# Reading a minibinder's interface with a Leptospira membrane-binding protein

The starting design was an 86-residue minibinder set against a membrane-binding protein from Leptospira, or possibly one domain of it. All structures and binding effects described here were predicted by computer, not measured.

Target: MDNDPEISLGLESTYFYKGQKFSGKMKSIHPNGTIRITSFLNGLEDGPTIDIFPDGQRSAEYFYKQGKRTGIHRGWYENGKARFQYSYQDDLAVGDHWEWHEDGKVYRYAKFENGINVGTKVWRKDGKIYSNYTYSPERLYGVIGSKLCFKLKGDETNKKTIINP

Starting design: MDDADVRLVVNGSEVTIDADVDPESDHAVARRMVRRFRDEIREAARAQPDGRVRVIIRFRLRAGARTETAELPITVRLDPAERRRR

Structure prediction before any mutation:
Amino acid sequence: MDNDPEISLGLESTYFYKGQKFSGKMKSIHPNGTIRITSFLNGLEDGPTIDIFPDGQRSAEYFYKQGKRTGIHRGWYENGKARFQYSYQDDLAVGDHWEWHEDGKVYRYAKFENGINVGTKVWRKDGKIYSNYTYSPERLYGVIGSKLCFKLKGDETNKKTIINP
Amino acid sequence: MDDADVRLVVNGSEVTIDADVDPESDHAVARRMVRRFRDEIREAARAQPDGRVRVIIRFRLRAGARTETAELPITVRLDPAERRRR
Repeated sequence: MDNDPEISLGLESTYFYKGQKFSGKMKSIHPNGTIRITSFLNGLEDGPTIDIFPDGQRSAEYFYKQGKRTGIHRGWYENGKARFQYSYQDDLAVGDHWEWHEDGKVYRYAKFENGINVGTKVWRKDGKIYSNYTYSPERLYGVIGSKLCFKLKGDETNKKTIINP
Repeated sequence: MDDADVRLVVNGSEVTIDADVDPESDHAVARRMVRRFRDEIREAARAQPDGRVRVIIRFRLRAGARTETAELPITVRLDPAERRRR
């Protein structure tokens, strides 16, 4: 449980349990009933993180090696259809990244090379493509850099937004 | 109006971080946010007698055609060597 008083996060970004770097599995239950089980080795995610819907179906799987995303991460909707499929190496997005609508039709495709988005296509629900090829730091926008704290309103010509309803 | 997709607010022993993130473990997101805001969190924690600060990370997750929000409270602590000595 995330609010166990024996669990804390150090400033060097490693988890501690009872004063020692944590190894083992951490279970949390989200408000919507989804159960998450995360594997840790020496305070860092290592191995799988598995999400499970209340009915027992797997809702997501993520993989880490010493805190860095690795392998193929997958998510599913409650109806069992694919929701996303991402590929990582050493915490960098690589290869093909897919996202789907709940009905199974493709929603977004992005190609990454060493963490850099080199092309994106977006599909409407009717299956027509409108793609906005973008070289964007938006993935980095949510994780890295102090300038990401303030996104200017109305500057969407530079954001290369890939979703326009 | 506030135009930030990532925002940090410090209120005594509590730090709130709002962020747009890719899908991954909540715990991994927390580690990335602590790393990103290490100096601000360190300062807030140094002002506390026990060297601890509660960090509340509020996320917006986009995965597939669905956007979700979530909140993760976590205790962040200074290493013993970083605590104030006086």

The binder's first helix lay across target strands, with His27 against the target's Tyr15, Met26 and Phe40 and later turns covering its Leu9 and Leu11. The preceding loop met target Tyr62 and Tyr64. The binder's fourth strand paired with the backbone of target Leu9, while binder residues 63 to 68 gathered around target Arg83.

Each mutant was compared with the parent, meaning the best design up to that point.

## 1. D22R + P73T

Predicted binding was greatly improved, and this mutant became the parent. In the binder loop, Asp22 had only grazed the target. The longer Arg22 lay against target Tyr86 and His97 and hydrogen-bonded to Tyr88 and His97. Thr73, in the fourth strand, made no lasting contact, so the arginine's reach is the likelier explanation, though neither swap was tested alone.

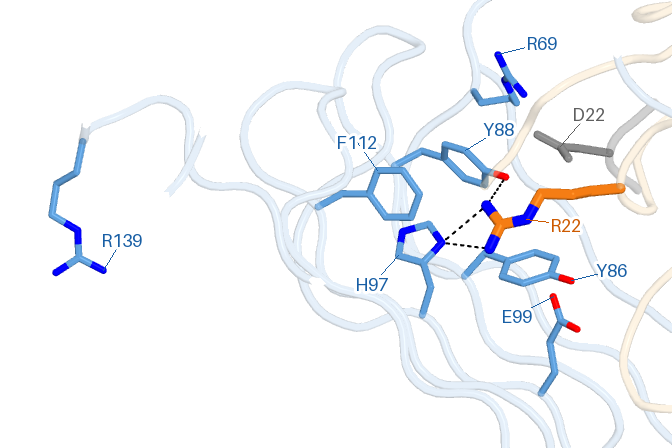
D22R near target Tyr86, Tyr88 and His97, with the old side chain gray, the new one orange and target residues blue. These views use one predicted model apiece and draw its polar contacts as dashes; the text follows the consensus of the predictions, so the two can differ.

## 2. R32M + E68Q

This mutant was a far poorer predicted binder, and the model could not place it reliably. Arg32, on the first helix, had sat near the like-charged target Arg69, so a neutral replacement might have seemed helpful. However, Gln68 in the fourth strand lacked the charge for Glu68's salt bridge to target Arg83, which may have mattered more.

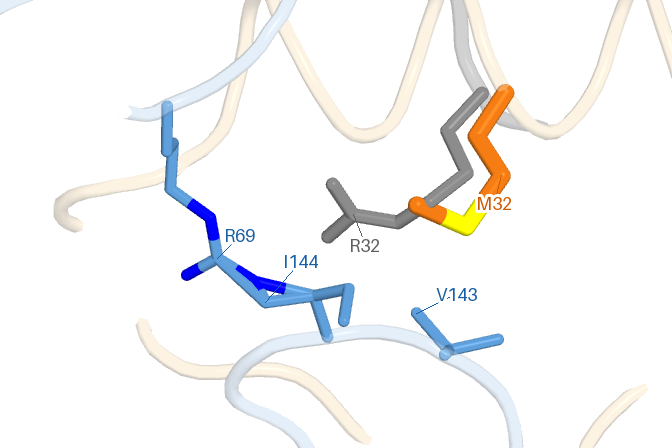
R32M with target Arg69, Val143 and Ile144.

## 3. E24Q + A28Y

Predicted binding was essentially unchanged, so the parent stayed. In the loop, Gln24 gave up Glu24's salt bridge to target Arg69 and hydrogen bond to target Tyr64. On the helix, Tyr28 reached beyond the old alanine to hydrogen-bond with target Arg69 and Asp91. Gain and loss may have cancelled.

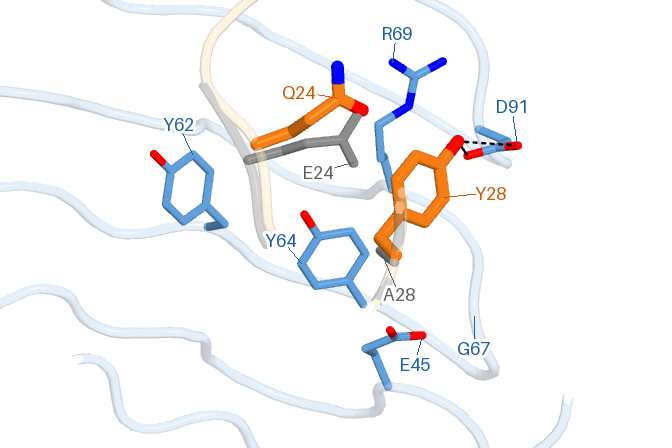
A28Y and E24Q among target Glu45, Tyr64, Arg69 and Asp91.

## 4. R22P + H27F

The mutant was predicted to bind about as well as the parent and was set aside. Pro22 lost the arginine's hydrogen bonds and merely brushed target Tyr86. Phe27 kept the histidine's contacts and added target Thr38. Better filling of this largely hydrophobic patch may have offset the loss in the loop.

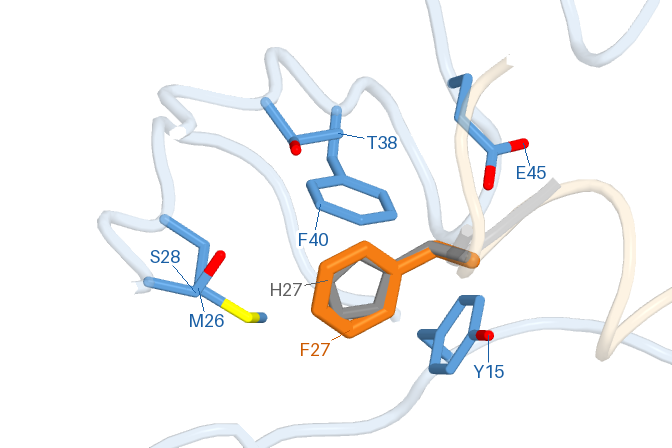
H27F beside target Tyr15, Met26, Thr38 and Phe40.

## 5. T69D + T75P + R77P

These fourth-strand swaps were predicted to stabilize the complex, and all were carried forward. Position 69 had no persistent contact before or after. Pro75 kept the backbone hydrogen bond to target Leu9 and gained packing on target Ser8. Pro77 still rested on Ser8 but, having no amide hydrogen, lost its own bond to Leu9. The contacts alone do not explain the gain; the prolines may have stiffened the strand in a suitable shape.

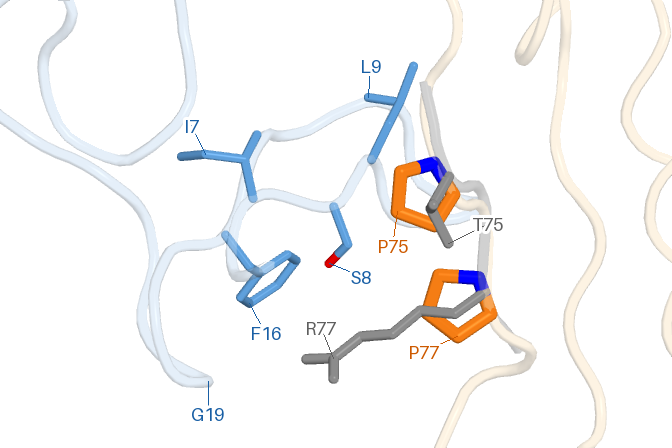
R77P and T75P alongside target Ile7, Ser8 and Leu9.

## 6. E24Y + P77A

By the model, this mutant was much less likely to bind. Tyr24 still hydrogen-bonded to target Arg69, but without the glutamate's salt bridge or its contacts with target Tyr62 and Tyr64. Ala77 regained the backbone bond to target Leu9 while leaving Ser8. Losing the loop's acid, the proline's rigidity, or both could account for the drop.

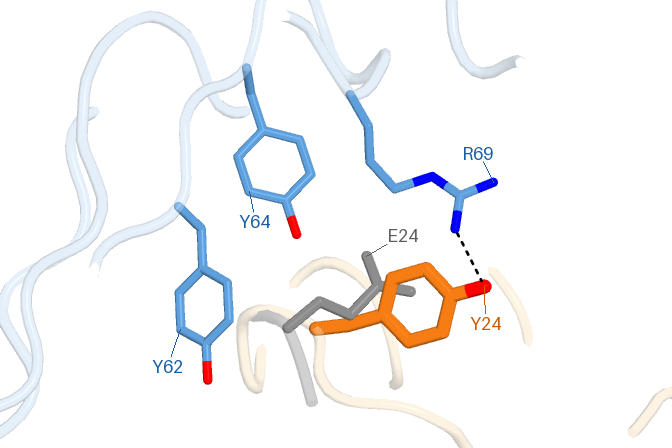
E24Y with target Tyr62, Tyr64 and Arg69.

## 7. D26V + R36K

Predicted binding was sharply reduced. Asp26, at the start of the binder helix, had formed a salt bridge with the target's Arg36, which Val26 scarcely reached. The binder's own residue 36 made no stable contact as either arginine or lysine. The missing salt bridge is therefore the more plausible cause.

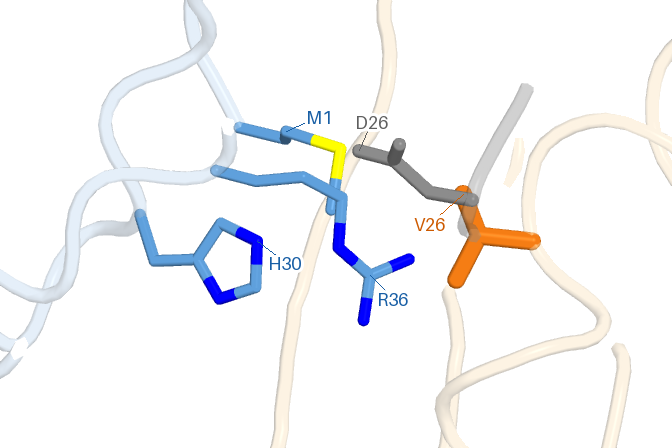
D26V near target His30 and Arg36.

## 8. A30V + R42H + E68D

The mutant was predicted to bind far worse, and the binder shifted on the target. Helix position 30 remained at the fringe of the interface, while His42 largely lost Arg42's packing on target Leu11. Binder Ile41 also left Leu11, and binder Arg31 left target Leu9 and Tyr15. Asp68 kept the salt bridge to target Arg83, but its shorter reach may have helped pull the binder out of position.

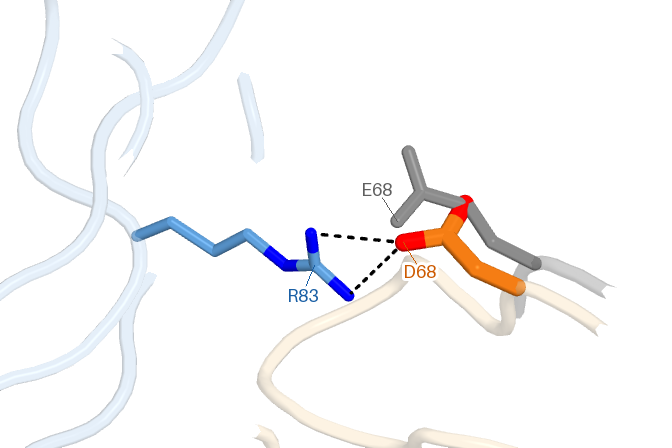
E68D opposite target Arg83.

## 9. E24K + R31L

This pair was predicted to destabilize the complex severely, and no dependable binding arrangement emerged. Lys24 put a positive charge where the parent had paired with target Arg69. On the helix, Arg31 had packed against target Leu9, Tyr15 and Leu44, formed a salt bridge with Glu45 and hydrogen-bonded to the Gly67 backbone. Leucine can pack, but its side chain can make neither polar link. Either swap could have been responsible.

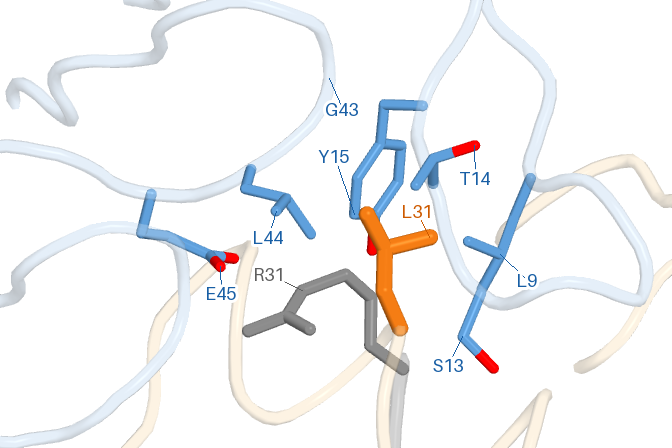
R31L overlaid on the parent's pose, near target Leu9, Tyr15, Leu44 and Glu45.

## 10. E68L + D79E

The mutant was a poorer predicted binder. Leu68 lay against target Arg83 but could not pair with its charge as glutamate had. Loop position 79 remained an acid close to target Glu12, preserving that unfavorable pairing. The result suggests that packing was an inadequate substitute for the salt bridge.

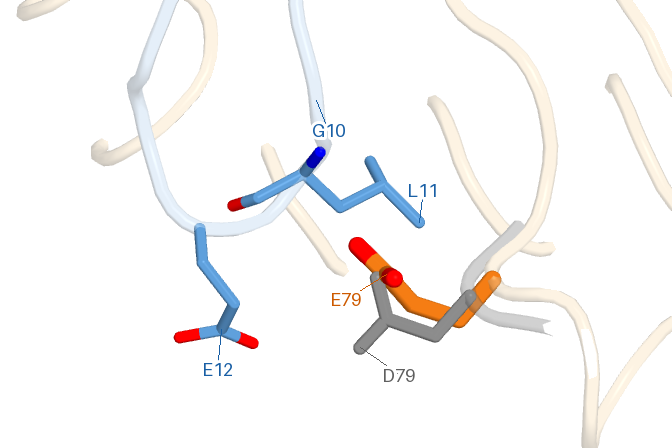
D79E near target Gly10, Leu11 and Glu12.

## 11. R31Y + R36E + I74A

Predicted binding fell steeply, and the model found no convincing placement. Tyr31 lacked the arginine's charge for target Glu45. In the fourth strand, Ala74 removed most of a side chain that had covered target Ile7, Ser8, Leu9 and Tyr15. Glu36 reversed a charge at a binder position with no regular target contact. The damage could not be assigned to one swap.

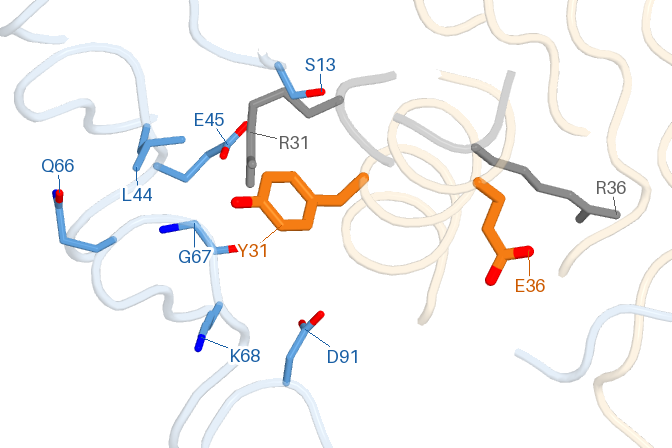
R31Y and R36E overlaid on the parent's pose, with target Leu44, Glu45, Gly67 and Asp91.

## 12. V6Q + A65I

This mutant was about as likely to bind as the parent, by the model, and was not kept. Position 6, in the first strand, stayed out of the interface. Ile65 packed against target Tyr107, whereas the loop's alanine had only skimmed target Tyr77, Trp100 and His101. The extra bulk brought no evident benefit.

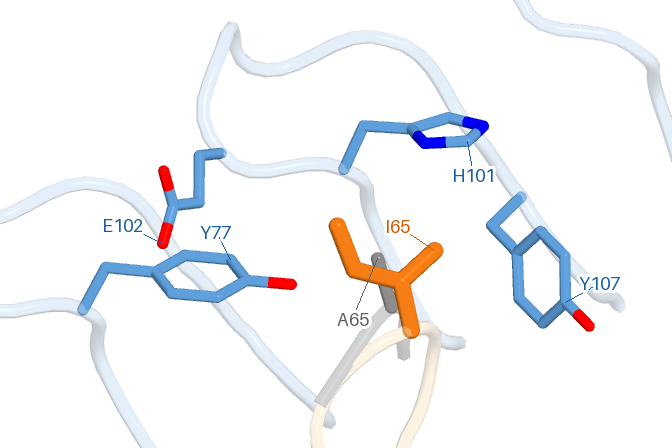
A65I among target Tyr77, His101 and Tyr107.

## 13. A19L + H27Y

The mutant was a better predicted binder and became the parent. Leu19, in the second strand, stayed clear of the target, as alanine had. Tyr27 retained the histidine's contacts with target Tyr15, Met26 and Phe40 and extended to Thr38. Elsewhere, binder Arg52 gained a salt bridge to target Glu6. The larger ring probably fitted its patch better, although Leu19 may have helped through the fold.

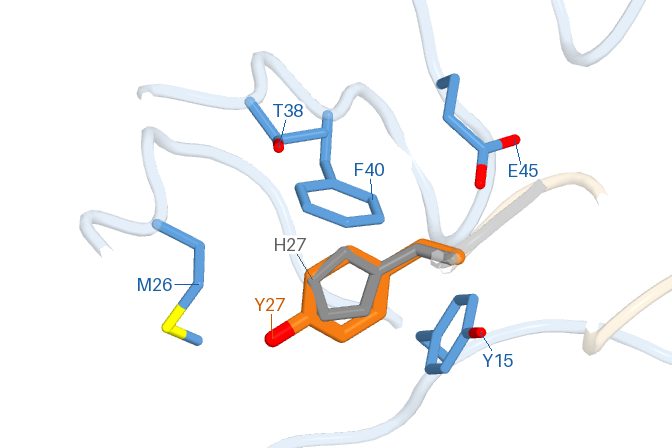
H27Y against target Tyr15, Met26, Thr38 and Phe40.

## 14. D18G + Y27F + F59Y

Predicted binding barely moved, and the parent was retained. Phe27 made the same contacts as tyrosine, suggesting that the ring mattered more than its hydroxyl. Position 18, in the second strand, remained away from the target, and Tyr59, in the third, came only into glancing contact with target Arg36.

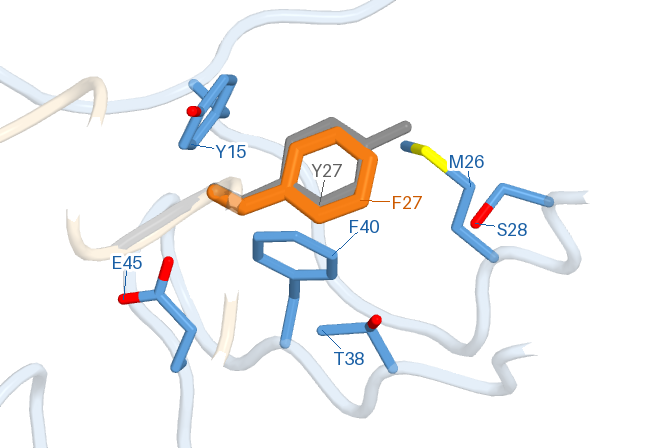
Y27F with target Tyr15, Met26, Thr38 and Phe40.

## 15. D18G + Y27F

Predicted binding was again about the same, leaving the parent in place. Phe27 reproduced the tyrosine's packing and Gly18 made no sustained contact, though binder Arg52 lost its salt bridge to target Glu6. Comparison with the previous mutant suggested that F59Y had contributed little.

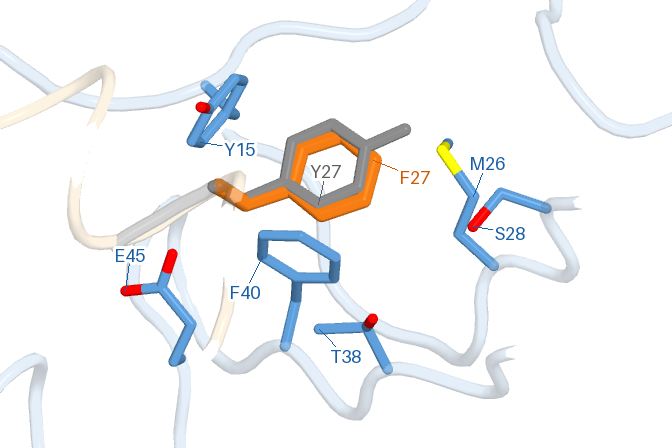
Y27F beside target Tyr15, Met26, Ser28 and Phe40.

## What this target wants from a binder

The best design was mutant 13, carrying A19L + D22R + H27Y + T69D + P73T + T75P + R77P. It was predicted to bind far better than the start, with a confidently modelled interface.

Final design: MDDADVRLVVNGSEVTIDLDVRPESDYAVARRMVRRFRDEIREAARAQPDGRVRVIIRFRLRAGARTEDAELTIPVPLDPAERRRR

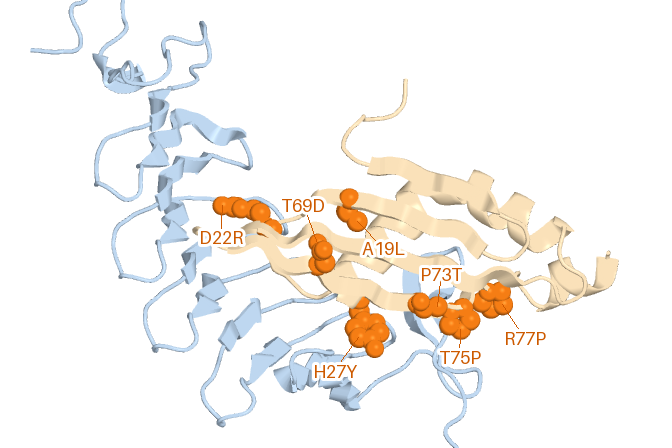
The final complex, with the target pale blue, the binder pale orange and side chains that differ from the start shown as orange spheres.

Because swaps came in groups, individual preferences remain inferences. The predictions favor complementary charges: binder Glu24 facing target Arg69, Asp26 facing target Arg36, Arg31 facing target Glu45, and Glu68 facing target Arg83. They also favor arginine at binder position 22, which in the final model lay on target Tyr86 and His97 and paired with Glu99.

For packing, they favor tyrosine or phenylalanine at binder position 27, against target Tyr15, Met26, Thr38 and Phe40. The target's Leu9 and Leu11 stayed covered by binder Val34, Ile41, Ile74, Val76 and the long side chains of Arg38 and Arg42. Prolines at binder positions 75 and 77 suited the strand beside target Ser8.

The predictions argue against replacing Arg31 or Asp26 with uncharged residues, shortening or neutralizing Glu68, trimming Ile74, or loosening the helix from target Leu11. Losing Glu24 was tolerated only as glutamine, alongside a Tyr28 that took up contact with target Arg69.